Designing a nanobody against the Rhs protein

The binder covers a surface built mostly of β-strands and rich in tryptophan, tyrosine and histidine, on the type IV secretion protein Rhs from Enterobacteriaceae.

Target sequence, possibly a single domain: MTMHREPGGERYYYTWAWFEGPDDAAWRVTGHHTDSGEQYRLDWNLAERSLCVTDSLGRTRCHWWDAQGLVTAYRDEAGQMTTFPLER

Starting nanobody: QVQLQESGGGLVQAGGSLRLSCAASGNIFSSNPTGWYRQAPGKEREFVAGIFVNGEYHYADSVKGRFTISRDNAKNTVYLQMNSLKPEDTAVYYCAVYRFSLRPLFRTKKYWGQGTQVTVSS

Folding the sequences together gives this model.
Amino acid sequence: MTMHREPGGERYYYTWAWFEGPDDAAWRVTGHHTDSGEQYRLDWNLAERSLCVTDSLGRTRCHWWDAQGLVTAYRDEAGQMTTFPLER
Amino acid sequence: QVQLQESGGGLVQAGGSLRLSCAASGNIFSSNPTGWYRQAPGKEREFVAGIFVNGEYHYADSVKGRFTISRDNAKNTVYLQMNSLKPEDTAVYYCAVYRFSLRPLFRTKKYWGQGTQVTVSS
């Protein structure tokens, strides 16, 4: 776990795991919480190129990206999808 | 304001050794994962070695047993000891620090140094 302090004193805590995916190998954050009580679980699916983030209330938002790392879609906590046009 | 400076590159014969250094401004390596990457001409940048804040490490298969990553927190420096060098190790070597961004989306970013050239002659 790592910790970062913002100017103003709030501490931010991160849990990391090592991931080997089709595009790269890297450390990625899998959990995050703050002194103010925010808590998040990050679920990486590198085969699908997706990340879903679940807060302490069980609400989940997800996003997807392409092989170049550009975000292509987002699903909010209400389940509403937004897609982004690929840059030409 | 993170500034990373690689050094220790050069020309070396196959079978030789080099030690690369990555110096940072401030106390960055004690709080952030760090990695070494390399890019050969005409190729994409590839992972070489990484070290976590607790000292856990990972290596690319192509360098396991030959390269060793280490960190000296007092000197705010990360090292890559490269032994048994081969011509295919010829590349620009970059150090990177992993940072996590909360806004607008949760994501990990890498902050890069300027790179140091390693050339291994046959």

All structures and binding changes here are computed predictions, not measurements. Numbering is sequential along each chain, rather than by an antibody scheme. Residues belong to the binder unless marked as the target's. Each step mutates the template, the best design so far, which changes only where stated.

Step 1. How would you characterise the impact of Asn32→Thr + Val53→Arg + Phe100→Met on the bound state? Result: Its predicted stability is about the same. Arg53 gives up target Thr2, while Met100 keeps target Tyr14 and Val29 but loses target Trp16 and Leu42. This suggests that position 100 can do without an aromatic ring.

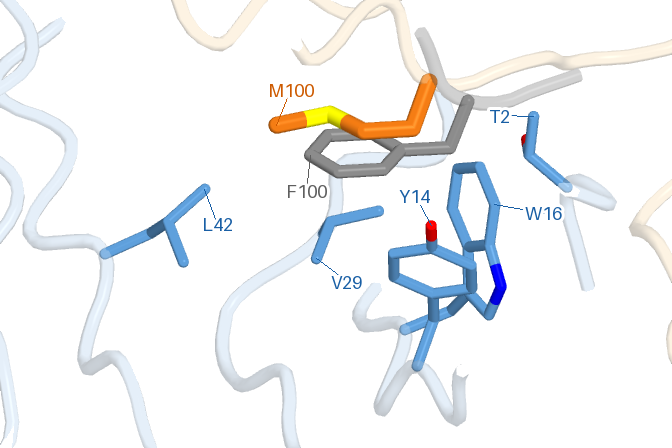
Phe100→Met, with the old side chain gray, the new one orange, and target Tyr14, Trp16, Val29 and Leu42 blue. Here and below, any dashes link polar atoms that lie close in one sampled model; the text follows the consensus of the predictions, so the two can differ.

Step 2. How does the Phe52→Ser + His58→Trp + Phe106→Met variant bind compared with the template? Result: It is predicted to bind more weakly. The original residues cover target Trp16, Trp18, Trp27 and Tyr40, among others. Lost aromatic packing may matter, but the variant cannot be placed reliably enough to tell.

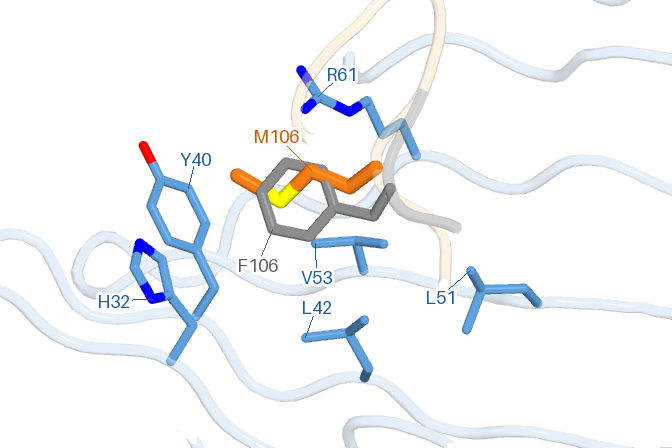
Phe106→Met beside target His32, Tyr40, Leu42 and Val53.

Step 3. Does Phe100→Pro + Leu102→Pro leave binding intact? Result: Yes, and predicted binding improves, making this the template. Pro100 keeps target Tyr14 and Trp16, trading target Val29 and Leu42 for His4; Pro102 retains only target Tyr12. With packing reduced overall, the gain may come from proline stiffening CDR3.

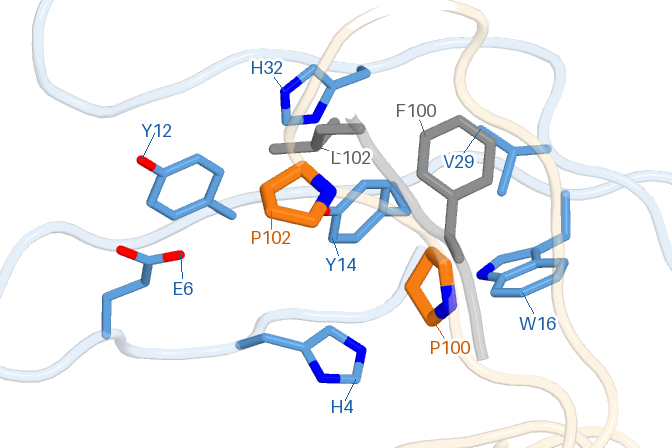
Phe100→Pro + Leu102→Pro near target His4, Tyr12, Tyr14 and Trp16.

Step 4. Does Leu105→Pro push affinity up or down? Result: Up, by prediction, and the mutation is carried forward. Proline rests on target His63 as leucine does. Nearby, Ser101 gains a backbone hydrogen bond to target Tyr14 and Pro104 meets target Tyr40, so the restricted backbone probably favors a better-fitting loop.

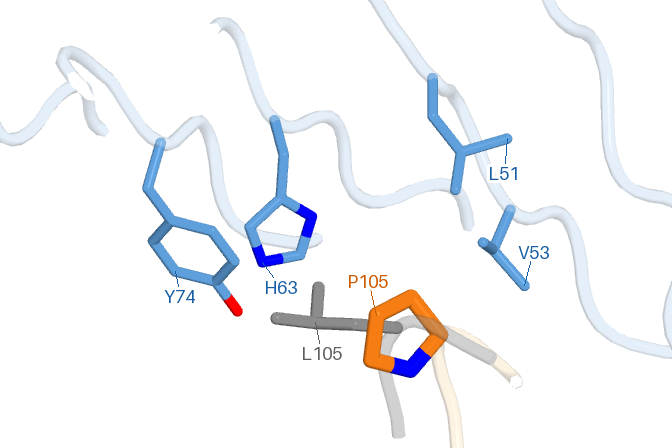
Leu105→Pro near target Leu51, Val53, His63 and Tyr74.

Step 5. What does Phe52→Asp + Val53→Asp do to the bound state? Result: Its computed stability is essentially unaltered. Asp52 keeps target Trp27 but loses target Trp16, while Asp53 and the Ser31 backbone form hydrogen bonds with target Thr2. New polar contacts may offset the lost packing.

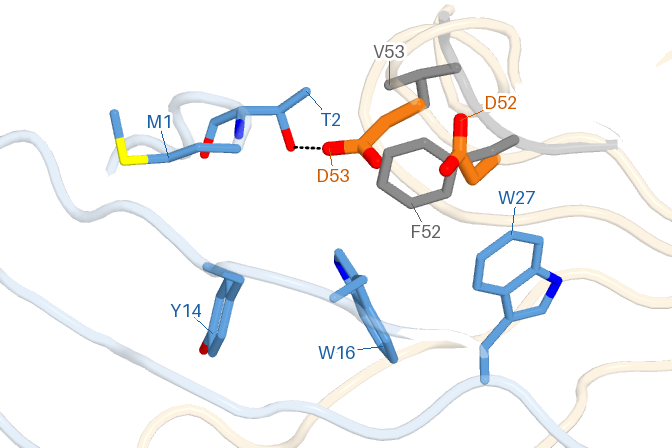
Phe52→Asp + Val53→Asp near target Met1, Thr2, Trp16 and Trp27.

Step 6. How does binding with Ile28→Asp + Asn32→Tyr + His58→Lys compare with the template's? Result: It is predicted to be tighter, and this becomes the template. Where Asn32 only grazes target His4, Tyr32 hydrogen-bonds to it and lies against both it and target Trp16. Lys58 loses histidine's hydrogen bond but still lines target Trp18 and Trp27, whose rings suit a long, cationic side chain. Asp28 makes no lasting contact. Tyr32 is a plausible contributor, though no mutation is isolated.

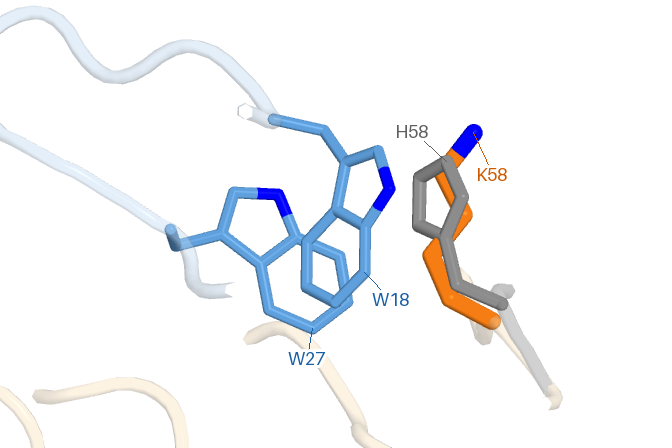
His58→Lys beside target Trp18 and Trp27.

Step 7. Is binding preserved with Val53→Asp + Asn54→Asp + Tyr98→Leu? Result: No, predicted binding is impaired. Tyr98 sits against target Trp16, Ala26 and Trp27, whereas the smaller leucine merely brushes the tryptophans. Neither aspartate engages the target, and position 53 lets go of target Thr2. Either loss could contribute.

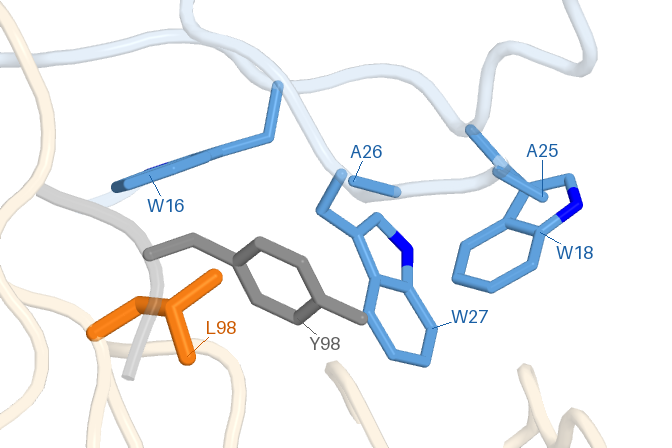
Tyr98→Leu among target Trp16, Ala26 and Trp27.

Step 8. Which way does Phe106→Asn + Lys110→Ala move affinity? Result: Down, as modelled. Asn106 leaves phenylalanine's site on target His32, Tyr40 and Leu42 for target Trp44. Ala110 removes a salt bridge to target Asp24, along with a like-charge approach to target Arg28. Any relief from repulsion appears too small to cover the losses.

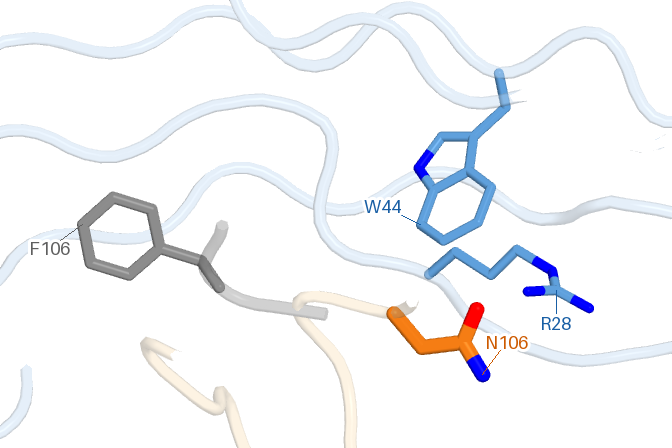
Phe106→Asn near target Arg28 and Trp44, with the old binder laid onto the new pose.

Step 9. How does Val53→Asp alone affect the bound state? Result: The modelled complex is destabilised. Valine's packing against target Thr2 disappears, and aspartate finds no steady partner. Its hydrogen bonds in step 5 may therefore depend on Asp52 or on that earlier template.

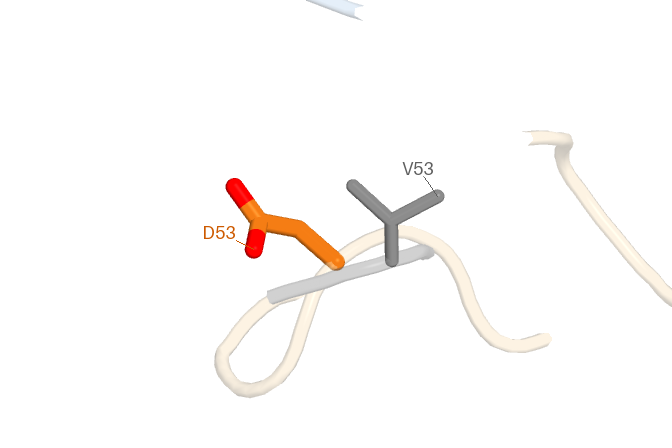
Val53→Asp, with the old binder laid onto the new pose and no target residue close enough to draw.

Step 10. How well does Ser31→Ile + Glu56→Asn + Tyr98→Leu bind relative to the template? Result: Far more weakly, by prediction. Positions 31 and 56 remain marginal contacts, but both Leu98 and Thr108 lose target Trp16. The broad tyrosine ring may help seat CDR3 on that tryptophan.

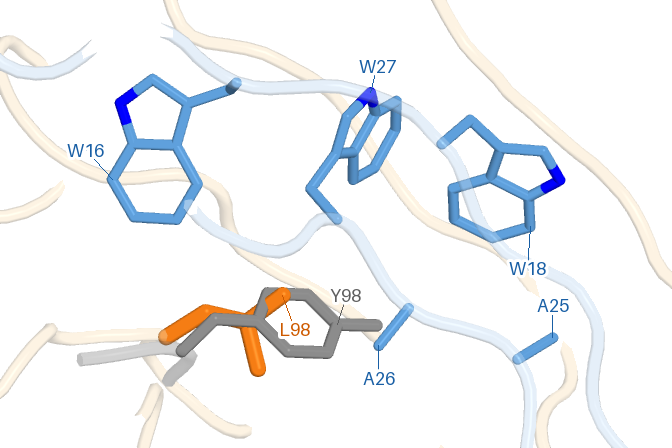
Tyr98→Leu beside target Trp16, Trp18, Ala26 and Trp27.

Step 11. Does Gly50→Pro + Lys58→Arg + Pro105→His leave binding intact? Result: No, computed binding suffers greatly. Pro50 gains packing on target Trp18 and Trp27, but Arg58 loses the latter. His105 only skims target Leu51 and His63, where proline sits against target Val53 and His63. Adding one proline and removing another may distort both loops.

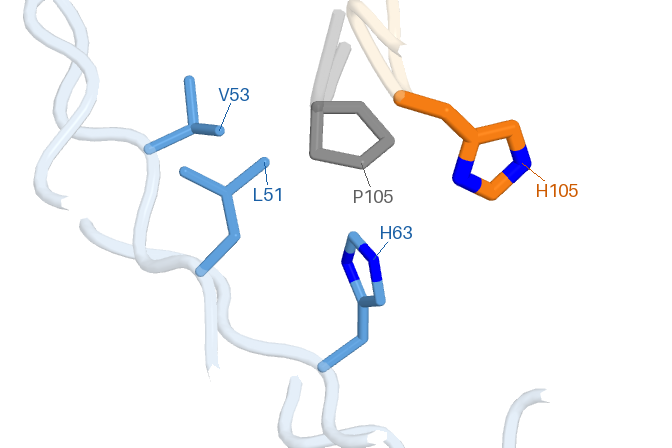
Pro105→His near target Leu51, Val53 and His63.

Step 12. Does Phe106→Gly raise or lower affinity? Result: It lowers predicted affinity sharply. Packing on target His32, Tyr40 and Leu42 gives way to glancing contacts, and neighbouring Pro104 and Pro105 change partners or lose contacts. This single mutation suggests that the ring anchors CDR3, although glycine's flexibility may add to the cost.

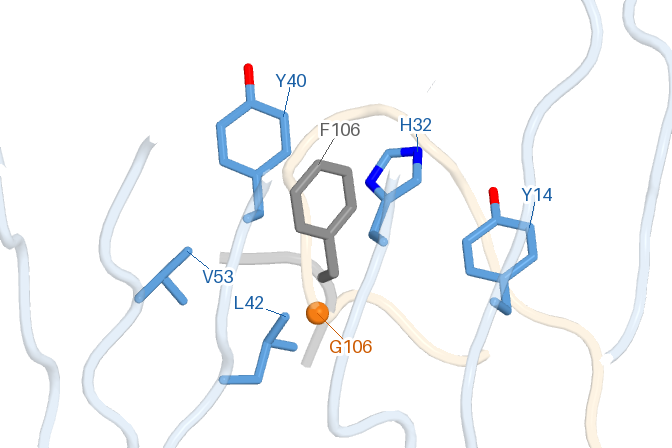
Phe106→Gly among target His32, Tyr40 and Leu42.

Step 13. What is the impact of Pro33→Ile + Lys58→Ile + Lys110→Arg on the bound state? Result: It is predicted to be strongly destabilised. Both isoleucines keep their tryptophan partners, and Arg110 keeps the salt bridge to target Asp24, so direct contacts do not explain the drop. Losses elsewhere, including Tyr32 on target Trp16, hint at a shifted fit.

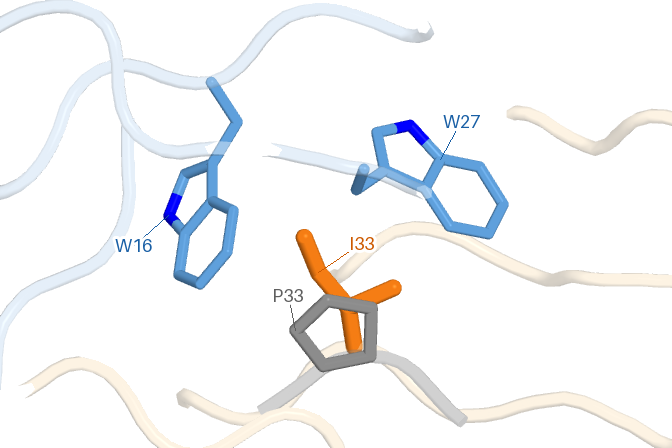
Pro33→Ile beside target Trp16 and Trp27.

Step 14. How does the Ile51→Leu + Tyr98→Leu + Phe106→Asn variant compare with the template? Result: It is expected to bind more weakly. Position 51 stays peripheral, Leu98 loses target Ala26, and Asn106 abandons target His32, Tyr40 and Leu42. As in step 8, a small polar amide seems a poor substitute for phenylalanine.

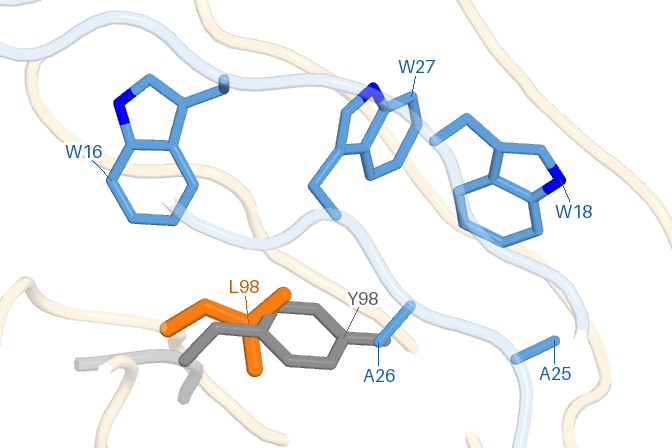
Tyr98→Leu near target Trp16, Ala25, Ala26 and Trp27.

Step 15. Does binding hold up under Phe52→Lys + Lys58→Phe + Thr108→Phe? Result: No, it is severely impaired in the prediction. No reliable bound arrangement emerges, so the new contacts are unknown. In the template, Thr108 nestles among target Trp16, Arg28 and Trp44 and hydrogen-bonds to the backbone of target Val29. Phenylalanine may be too bulky there, and losing Phe52 could also hurt.

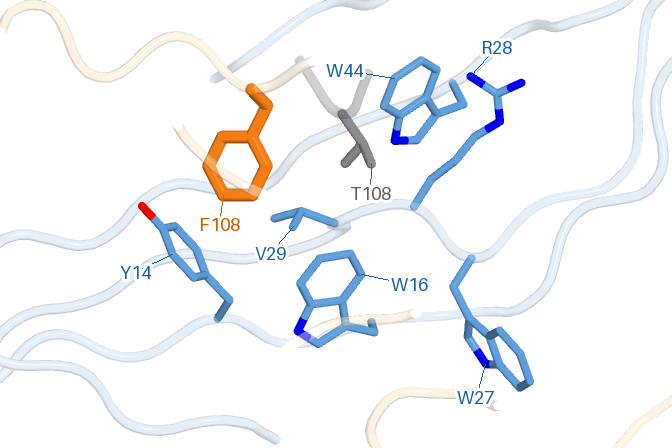
Thr108→Phe near target Trp16, Arg28, Val29 and Trp44, with the variant laid onto the template's pose.

Step 16. Does Tyr57→Thr push affinity up or down? Result: Neither, it seems from the prediction. Tyr57 has no stable contact and threonine only brushes target Trp27, consistent with a position at the margin of the interface.

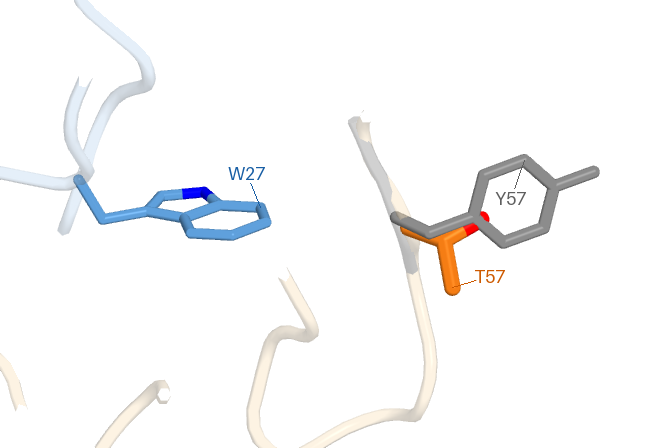
Tyr57→Thr near target Trp27.

Step 17. How does the bound state respond to Val53→Asp + Lys110→Thr? Result: Its computed stability falls steeply. The variant has no trustworthy placement, but it lacks the valine that meets target Thr2 and the charge that pairs with target Asp24. The drop exceeds that for Val53→Asp alone, suggesting that Lys110 contributes.

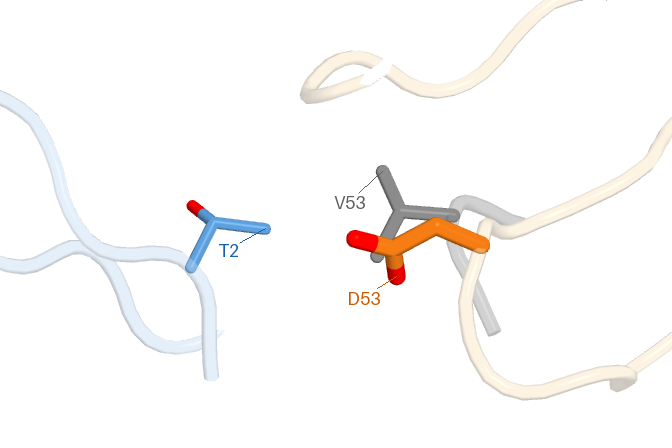
Val53→Asp near target Thr2, with the variant laid onto the template's pose.

Step 18. How tightly does Phe52→Leu + Tyr98→Glu + Thr108→Ile bind compared with the template? Result: Far less tightly, as modelled. Leu52 retains target Trp16 and Trp27, but Glu98 scarcely reaches them, and a carboxylate is a poor match for their faces. Ile108 keeps only target Trp16, losing the hydrogen bond to target Val29. The cost is probably shared.

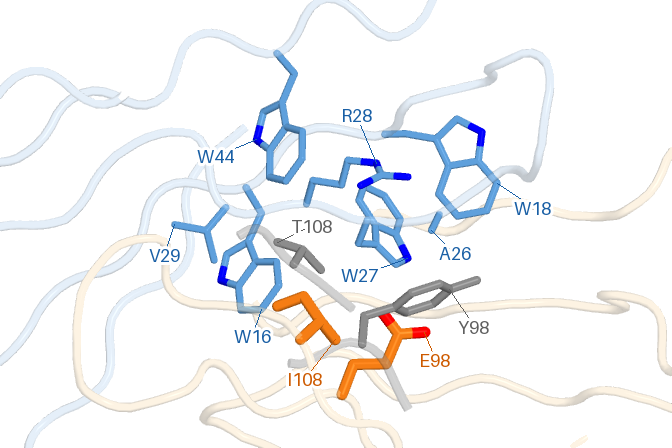
Tyr98→Glu + Thr108→Ile near target Trp16, Trp27, Val29 and Trp44.

The best design is the template from step 6, carrying Ile28→Asp + Asn32→Tyr + His58→Lys + Phe100→Pro + Leu102→Pro + Leu105→Pro. It is predicted to bind far better than the starting nanobody, with moderate confidence in the modelled interface.

Final sequence: QVQLQESGGGLVQAGGSLRLSCAASGNDFSSYPTGWYRQAPGKEREFVAGIFVNGEYKYADSVKGRFTISRDNAKNTVYLQMNSLKPEDTAVYYCAVYRPSPRPPFRTKKYWGQGTQVTVSS

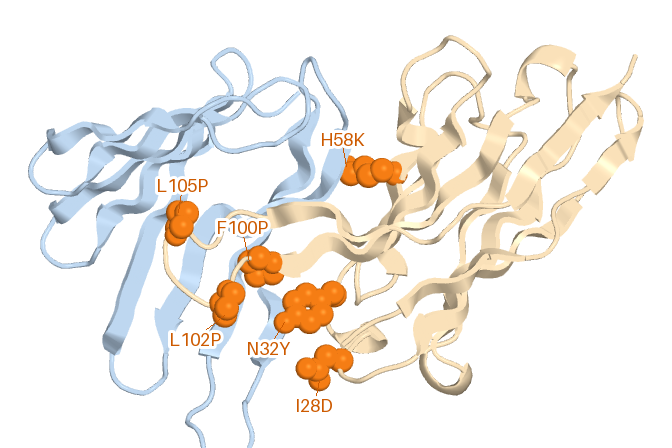
The final complex, with the target pale blue, the binder pale orange and the side chains that differ from the start as orange spheres.

The predictions favor covering target Trp16, Trp18 and Trp27 with rings and a long side chain: Tyr32, Pro33, Phe47, Phe52, Tyr98 and Lys58. In CDR3, they favor prolines at 100, 102 and 105, and a large hydrophobic ring at 106 against target His32, Tyr40 and Leu42. Completing the site, Val53 meets target Thr2, compact Thr108 hydrogen-bonds to target Val29, and Lys110 pairs with target Asp24.

Single mutations support Pro105, Phe106 and Val53 most directly; the other preferences rest on contacts and combined changes. The predictions argue against small residues at 106, an unpartnered aspartate at 53 and, less certainly, replacing Tyr98, Thr108 or Lys110.